# A nanobody against a PqqD family protein

One glutamate stands out on the target, a PqqD family protein from Sinomonas. It sits on an acidic helix, where the CDR2 and CDR3 loops of the starting nanobody meet. Every structure and outcome here comes from prediction, with nothing measured in an assay.

Target: MMPIWRRSGLVAEVLGDGGESVALLNLRANRPIVLKGSAMVIWSLVDGVRTDGDILAELRDEYGTEAPPDLEAQLAAFLGQLAEQGLVEAVPAETVEPEAAR

Starting nanobody: QVQLQESGGGLVQAGDSLRLSCAASGRTINILVLGWFRQAPGKEREFVAGITRFLGRTHYADFVKGRFTISRDNVKNTVYLQMNSLKPEDTAVYYCAAGRSVRRRGSPDNYQYWGQGTQVTVSS

This is the structural model for those sequences.
């Protein structure tokens, strides 16, 4: 629960109809992906200020008592997948660059 | 930026119903909660109802007591407040609000975007 997560600066996004999906394209790659449901919520929470712990807390408050017991592991795996595709990046909280918060 | 536009306010009699609407536009991808607040003259703005984007979970202030229902049309990016059994105490300006966090939904400090408000007046 330490890194801050931010979106890559080379990602284009297009919001789907009714805000129920988002299409993402890493401009260094030619493969768009589409996020829906909880994946889209996680994308909305990756803002260059929230840590993975902050994101997890938002999800837990949304789910309430219905939260899956492995939600933390699922979040970590999903953020890792987005990072592997060049859509997000982890930054250690103690070394956060000021331009993201400007 | 997110813009919010309320409609549906007016003057009604005690016991009547009224439906408020709030249309959201702009960069709505980052909005996780939509809510209604109200403010009577000389009073603080108070939470009425909220609904989350992902699961559609609803939350109500205690004074609602089942009289009001919040709902959402995701296709139209619109949230509604159905107000039944209106009382003179419900007279207020009603504000639509949008937030980037589902936490502390009852606090106005958690909402980043606000409409201009719609007046609801309930006469006896």
């Amino acid at each position: 629960m330490m890194p801050i997560w931010r979106r890559s600066g080379l990602v284009a996004e297009v919001l789907g109809d009714g805000g129920e999906s988002v299409a993402l394209l890493n401009l260094r790659a030619n493969r768009p992906i589409v996020l829906k449901g909880s994946a889209m919520v996680i994308w909305s929470l990756v803002d260059g200020v929230r840590t993975d712990g902050d994101i997890l807390a938002e999800l837990r408050d949304e789910y309430g008592t219905e939260a899956p017991p492995d939600l933390e592991a699922q979040l970590a795996a999903f953020l890792g997948q987005l990072a592997e595709q060049g859509l997000v990046e982890a930054v250690p909280a103690e070394t956060v660059e000021p331009e993201a918060a400007r | 930026q997110v813009q919010l536009q309320e409609s549906g306010g007016g003057l009604v009699q005690a016991g009547d119903s009224l439906r408020l609407s709030c249309a959201a536009s702009g960069r709505t991808i980052n909005i996780l909660v939509l809510g209604w607040f109200r403010q009577a003259p000389g009073k603080e703005r108070e939470f009425v109802a909220g609904i989350t984007r992902f699961l559609g979970r609803t939350h109500y202030a205690d004074f609602v007591k089942g009289r009001f229902t919040i709902s959402r049309d995701n296709v139209k990016n619109t949230v509604y407040l159905q107000m039944n059994s209106l009382k003179p105490e419900d007279t207020a300006v009603y504000y639509c609000a949008a937030g980037r966090s589902v936490r502390r939904r009852g606090s106005p400090d958690n909402y980043q975007y606000w409409g201009q408000g719609t007046q609801v007046t309930v006469s006896s």

Numbering runs sequentially along each chain, without an antibody scheme. The glutamate is the target's Glu62, on a helix shared with Glu58 and Asp61. Another helix carries Met40, Val41, Ser44 and Leu45, and nearby strands supply Leu15 and Val22. On the binder, the swaps fall in CDR1 (positions 27 to 32), CDR2 (52 to 57) and CDR3 (100 to 109). Each step is compared with the baseline, the best design so far.

## Step 1: Ile29 to Asn, Arg103 to Asn

Computed binding drops sharply, and neither swap is kept. In CDR1, Ile29 packs against the target's Leu15, Val22 and Met40. Asn keeps only Leu15 of these, hydrogen bonds to Glu13 and loses the backbone bond to Ser44. In CDR3, Asn103 trades a salt bridge with the target's Asp61 for a neutral hydrogen bond. Lost nonpolar packing and lost charge pairing could both contribute.

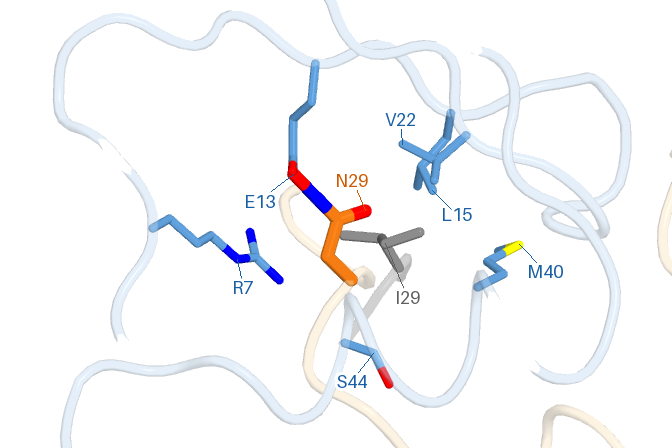
Ile29 to Asn near the target's Glu13, Leu15, Val22 and Met40, with the old side chain gray, the new one orange and target residues blue. Dashes in these pictures mark polar contacts in a single prediction; the description keeps to bonds found in a majority of the models.

## Step 2: Leu32 to Ile, Phe54 to Asn

This pair is predicted to strengthen binding and becomes the baseline. Ile32 keeps the contact with the target's Leu45 and adds Ser44. Asn54 gives up the ring's packing on the target's Gly37, Ser38 and Tyr63, but stays against Val41 and hydrogen bonds to Glu62. Closer CDR1 packing or the new polar bond may explain the gain.

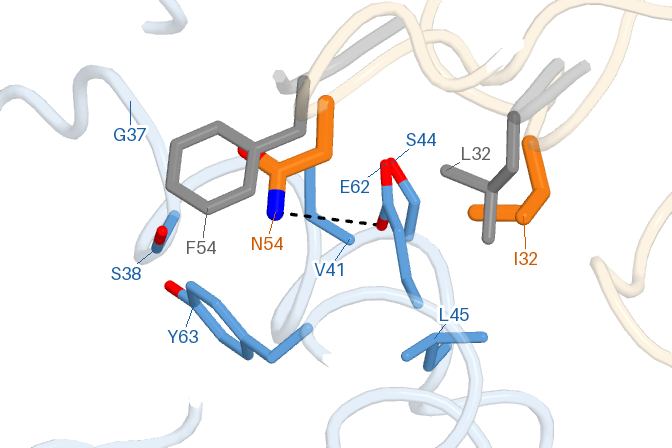
Phe54 to Asn and Leu32 to Ile, with the target's Val41, Ser44, Leu45 and Glu62.

## Step 3: Arg27 to Lys, Asn54 to Trp, Arg103 to Ile

Computed binding goes up, and all three swaps carry forward. Trp54 leaves the target's Glu62 and spreads over Leu15, Glu20, Val22, Met40 and Val41, with a hydrogen bond to Ser44. A broad ring bearing an NH donor suits such a mostly nonpolar patch. Lys27 keeps the salt bridge to the target's Glu13 without crowding the like-charged Arg7. Ile103 loses the Asp61 salt bridge but gains packing on the target's Ala57 and a backbone bond to Glu58. The credit cannot be divided among them.

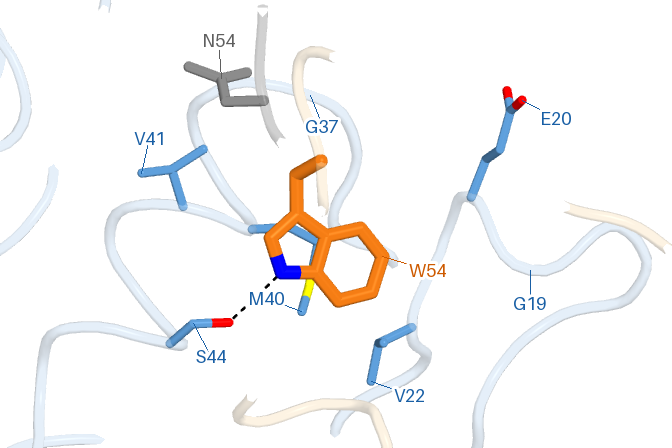
Asn54 to Trp among the target's Glu20, Val22, Met40, Val41 and Ser44.

## Step 4: Val102 to Tyr, Asp109 to Glu

The swaps are predicted to weaken binding greatly, so the baseline stands. Tyr102 reaches beyond valine's packing on the target's Glu62 to Val41, Leu45 and Glu58. Meanwhile the binder's Ile29 and Ile32 lose their hold on the target's Ser44, suggesting that the ring displaces CDR1. Position 109 makes no steady contact either way.

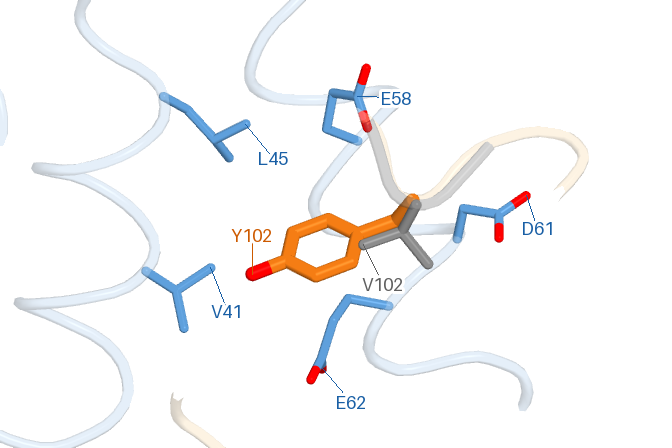
Val102 to Tyr beside the target's Val41, Leu45, Glu58 and Glu62.

## Step 5: Leu55 to Phe, Arg105 to Asn

Computed binding falls steeply, and both swaps are dropped. Phe55 keeps the target's Glu62 and Tyr63 but loses leucine's contacts with Gly37 and Val41, while the neighboring binder Trp54 slips off Leu15 and Glu20. Asn105 gives up a salt bridge to the target's Asp61. The ring may unsettle CDR2 while CDR3 loses a useful charge.

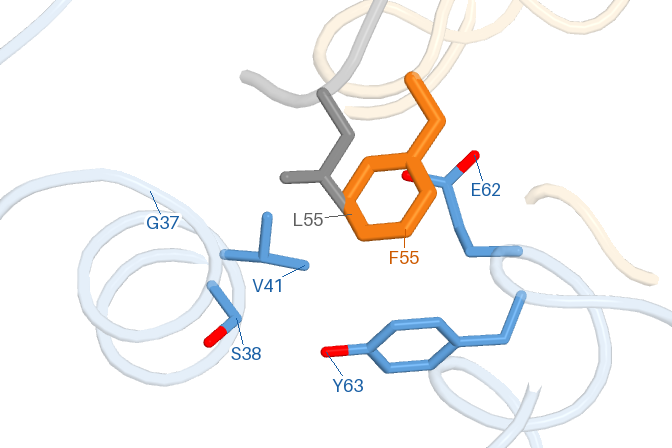
Leu55 to Phe near the target's Gly37, Val41, Glu62 and Tyr63.

## Step 6: Trp54 to Gln, Leu55 to Phe

Predicted binding weakens, leaving the baseline unchanged. Gln54 touches only the target's Gly37 and Val41, abandoning most of the tryptophan's patch and its Ser44 bond. Phe55 does reach Gly37 and Val41 this time, so its fit seems to depend on its neighbors.

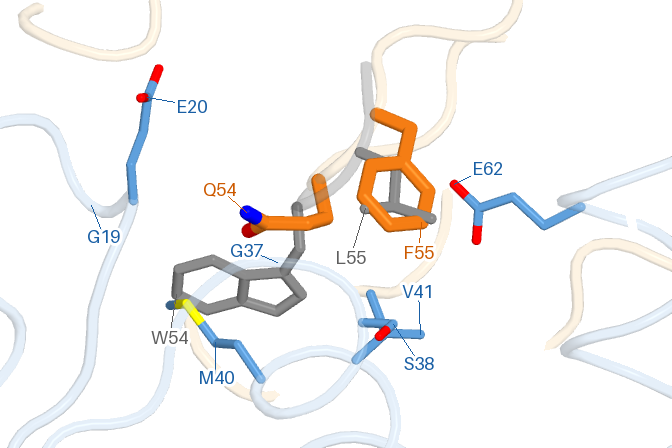
Trp54 to Gln and Leu55 to Phe, with the target's Gly37, Met40, Val41 and Glu62.

## Step 7: Val102 to Tyr, Ile103 to Arg, Asp109 to Glu

Computed binding holds about level, and the baseline stays. Tyr102 now lies against the target's Asp61 and Glu62, away from Val41 and Leu45. Arg103 gains a salt bridge to Asp61 as the binder's Arg105 loses its own, and Glu109 remains out of contact. Only Arg103 separates this design from step 4, so it offsets that predicted loss, perhaps by redirecting the tyrosine.

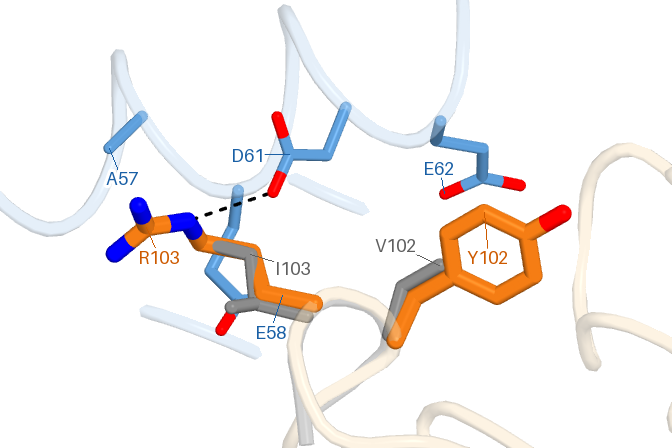
Ile103 to Arg and Val102 to Tyr along the target's Ala57, Glu58, Asp61 and Glu62.

## Step 8: Ile31 to Leu, Val102 to Tyr

A large fall in computed binding rules this pair out. Position 31 has no steady target contact before or after. Tyr102 again reaches the target's Val41 and Leu45, and CDR1 again loosens: Ile29 loses its bond to Ser44, and Ile32 leaves Leu45. The repeat supports the idea that a ring placed here competes with CDR1.

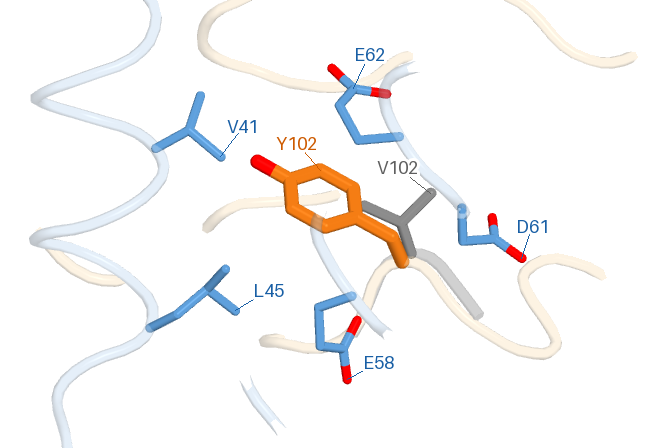
Val102 to Tyr with the target's Val41, Leu45, Asp61 and Glu62.

## Step 9: Trp54 to His, Val102 to Lys

Binding is predicted to weaken severely, and the variant is discarded. The complex is too uncertain for new contacts to be read. Histidine probably cannot cover the target's Val22, Met40 and Val41 as tryptophan does, though the lysine in CDR3 may share the blame.

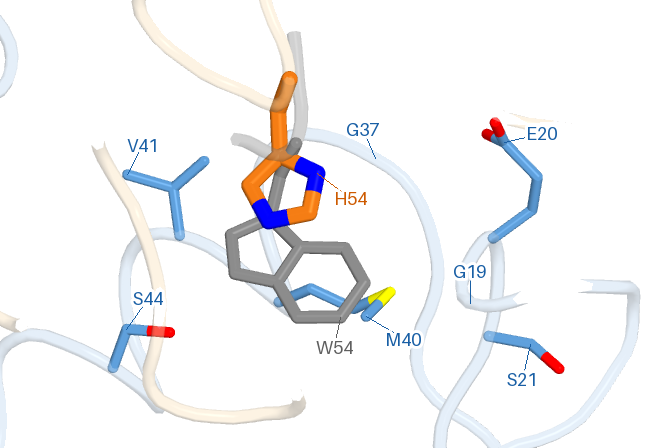
Trp54 to His near the target's Glu20, Met40, Val41 and Ser44.

## Step 10: Val102 to Tyr, Gly106 to Tyr

Together these raise computed binding and form the new baseline. Tyr102 keeps the backbone bond to the target's Glu58 and packs along Asp61 and Glu62, as in step 7. Tyr106, like the glycine before it, makes no steady contact. It may shape CDR3 so that the ring at 102 stays clear of CDR1, but the contacts alone do not explain the gain.

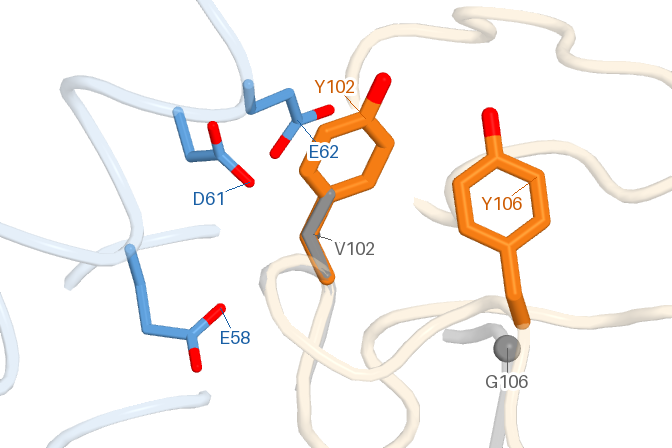
Val102 to Tyr and Gly106 to Tyr, with the target's Glu58, Asp61 and Glu62.

## Step 11: Thr52 to Val, Arg53 to Phe, Trp54 to Tyr

Computed binding plunges, and the swaps are set aside. No reliable placement emerges, so the explanation rests on what is removed. Valine lacks the hydroxyl that Thr52 offers the target's Glu62, and phenylalanine cannot repeat Arg53's bond to the Gly19 backbone. Tyrosine also changes the ring that covers Met40 and Val41.

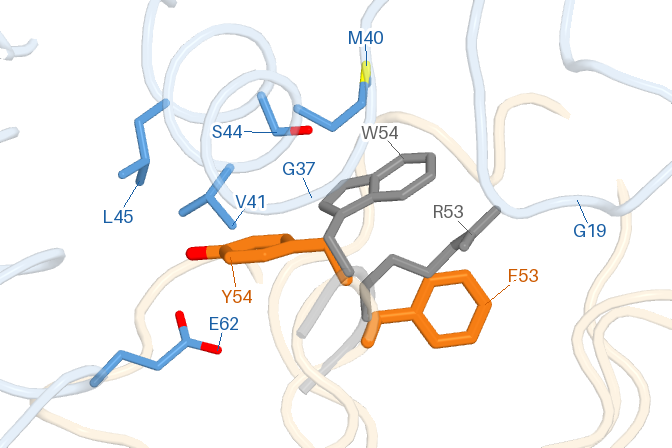
Trp54 to Tyr and Arg53 to Phe, laid onto the earlier design's pose near the target's Gly19, Met40 and Val41.

## Step 12: Arg100 to His, Tyr102 to His, Ile103 to His

The histidines are predicted to weaken binding and are not kept. His100 loses arginine's salt bridge to the target's Asp47 and its bond to the Ser44 backbone. His103 retains only packing on Asp61. His102 adds a hydrogen bond to Asp61, which apparently cannot make up for these losses.

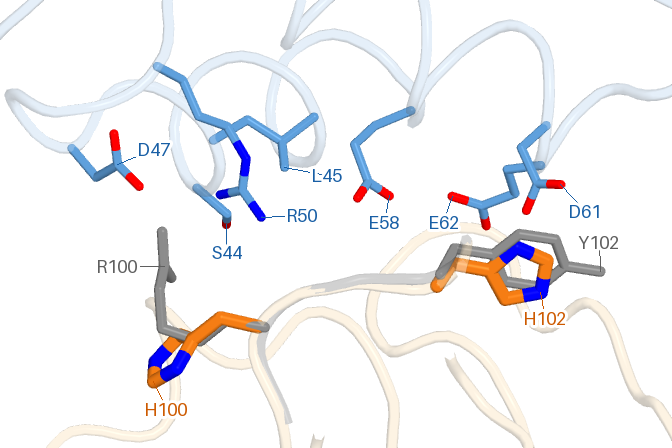
Arg100 to His and Tyr102 to His, with the target's Ser44, Asp47, Asp61 and Glu62.

## Step 13: Ile29 to Gln, Tyr102 to Lys

Computed binding goes far down, and the baseline holds. Lys102 forms salt bridges with the target's Glu58, Asp61 and Glu62, seemingly a good match. Gln29, however, leaves the target's Leu15 and Val22 for Arg7. As in step 1, a polar residue at 29 accompanies a large predicted loss, and exposed salt bridges may be poor compensation for nonpolar packing.

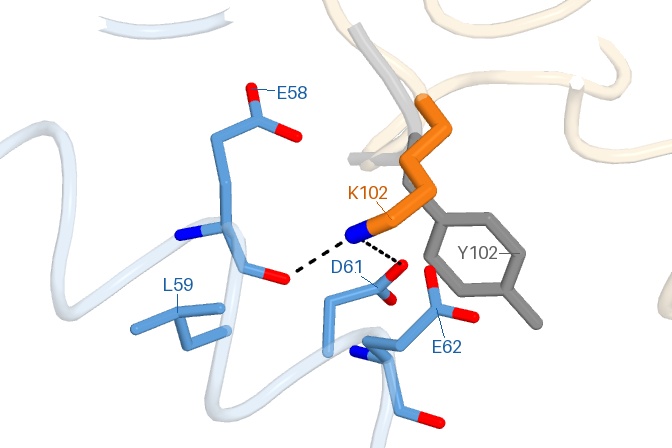
Tyr102 to Lys beside the target's Glu58, Asp61 and Glu62.

## Step 14: Asn30 to Ser, Trp54 to Leu, Ile103 to Arg

This set is predicted to weaken binding sharply and goes no further. Ser30 loses the hydrogen bond to the target's Arg7 and only grazes Ser44. Leu54 keeps Met40 and Val41 but misses Glu20, Val22 and the Ser44 bond, suggesting that nonpolar character alone is insufficient. Arg103 adds a salt bridge to Asp61 without rescuing the design.

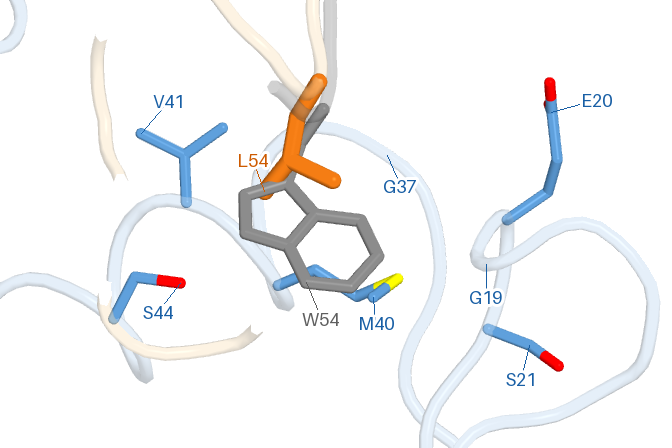
Trp54 to Leu near the target's Glu20, Met40, Val41 and Ser44.

## Step 15: Trp54 to Phe, Leu55 to Ala, Ile103 to Arg

Computed binding declines, so the baseline remains. Phe54 covers only the target's Met40 and Val41 and has no donor for Ser44. Ala55 is too short to keep leucine's packing on Gly37, Ser38 and Val41. The binder's Arg53 and framework Asn74 also lose their bonds to the target's Gly19 and Glu20. Arg103 again pairs with Asp61, apparently too little to compensate.

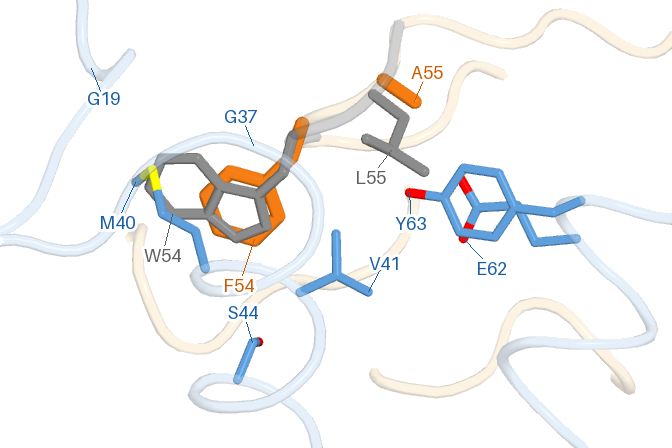
Trp54 to Phe and Leu55 to Ala, with the target's Gly37, Met40, Val41 and Glu62.

## Step 16: Thr52 to Glu, Trp54 to Asn

Predicted binding collapses, with no dependable pose, and the pair is rejected. Glu52 puts a negative charge where threonine hydrogen bonds to the target's Glu62, making repulsion plausible. Asn54 was tolerated in step 2, though here it costs the tryptophan's broad packing.

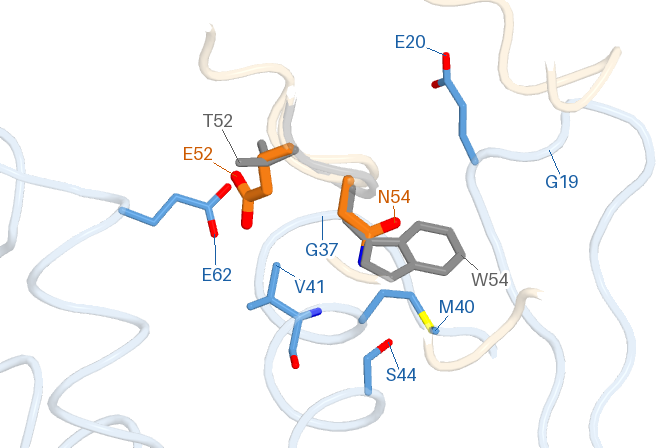
Trp54 to Asn and Thr52 to Glu, laid onto the earlier design's pose near the target's Met40, Val41 and Glu62.

## Step 17: Leu55 to Gly, Arg100 to Lys, Ser101 to Gly

These swaps lower computed binding greatly and are dropped. Gly55 has no steady contact, and the binder's Thr52 comes away from the target's Glu62. Lys100 keeps the charge but loses the links to the target's Asp47 and Ser44, hinting that arginine's reach matters. Gly101 gives up the hydrogen bond to Glu58. The glycines may also make both loops floppier.

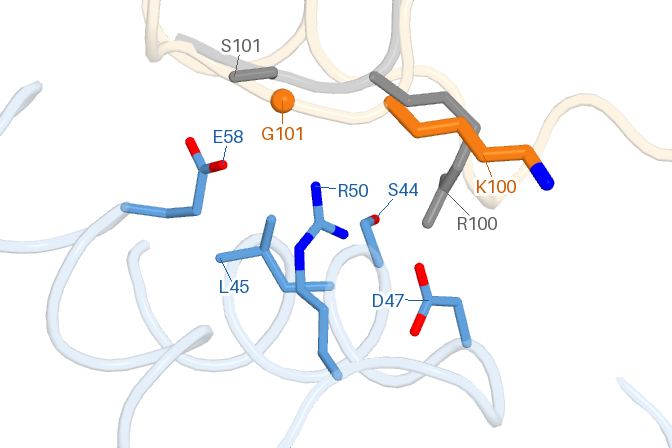
Arg100 to Lys and Ser101 to Gly, with the target's Ser44, Asp47, Arg50 and Glu58.

## Step 18: Leu55 to Ala, Arg57 to Gln

Binding is predicted to be much weaker, and the baseline is retained. The binder's position is too uncertain to assign contacts. Alanine presumably loses leucine's packing around the target's Val41, and neutral glutamine cannot replace the salt bridge from the binder's Arg57 to the target's Glu66.

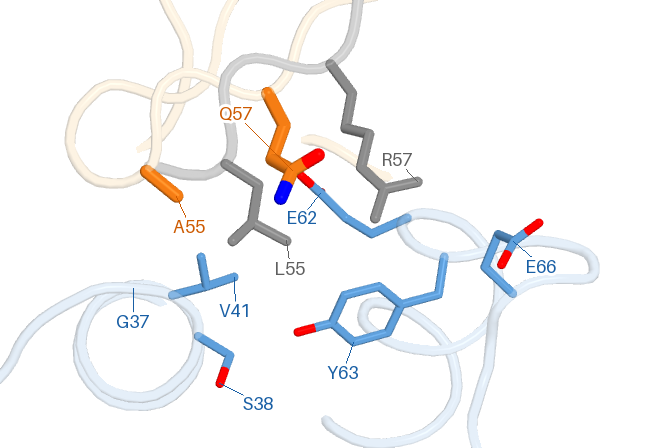
Leu55 to Ala and Arg57 to Gln near the target's Val41, Glu62 and Glu66.

## Step 19: Ile32 to Val, Tyr102 to Glu

Computed binding drops a long way, again without a trustworthy pose, and neither swap survives. Glu102 would face the target's Glu58, Asp61 and Glu62, where repulsion is likely. Val32 shortens the side chain that rests on Ser44 and Leu45, which may add to the loss.

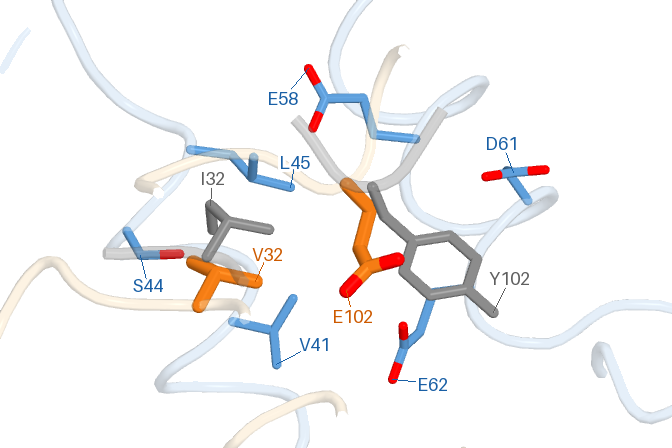
Tyr102 to Glu and Ile32 to Val, with the target's Ser44, Leu45, Glu58, Asp61 and Glu62.

## The resulting design

The best design is the baseline from step 10, with a confidently modelled interface and far stronger predicted binding than the start. It carries Arg27 to Lys, Leu32 to Ile, Phe54 to Trp, Val102 to Tyr, Arg103 to Ile and Gly106 to Tyr.

Final nanobody: QVQLQESGGGLVQAGDSLRLSCAASGKTINIIVLGWFRQAPGKEREFVAGITRWLGRTHYADFVKGRFTISRDNVKNTVYLQMNSLKPEDTAVYYCAAGRSYIRRYSPDNYQYWGQGTQVTVSS

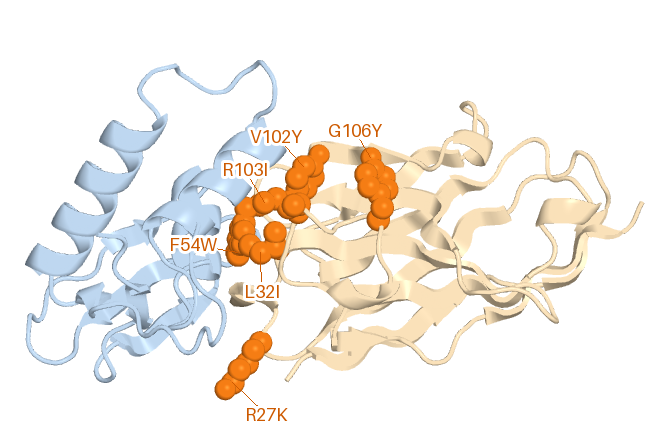
The whole final complex, with the target pale blue, the binder pale orange and side chains that differ from the start as orange spheres.

## What this target wants

Because the swaps came in groups, these preferences are inferences. The predictions favor nonpolar cover from CDR1 and CDR2: Ile29 on the target's Leu15 and Val22, Ile32 on Ser44 and Leu45, and Leu55 on Gly37, Ser38 and Val41. At binder position 54 they favor tryptophan, which spans the target's Val22, Met40 and Val41 while hydrogen bonding to Ser44.

On the acidic side, they favor hydroxyls from the binder's Thr52 and Ser101 for the target's Glu62 and Glu58. Binder arginines at 57, 100 and 105 pair with the target's Glu66, Asp47 and Asp61. Ile103 and Tyr102 supply packing along the acidic helix, with the tyrosine a gain only alongside Tyr106.

The predictions disfavor polar residues at binder position 29, replacing Trp54 or Leu55, acids at 52 or 102, and a ring at 102 that intrudes on CDR1. Extra salt bridges do not rescue the modelled designs that give up their nonpolar packing.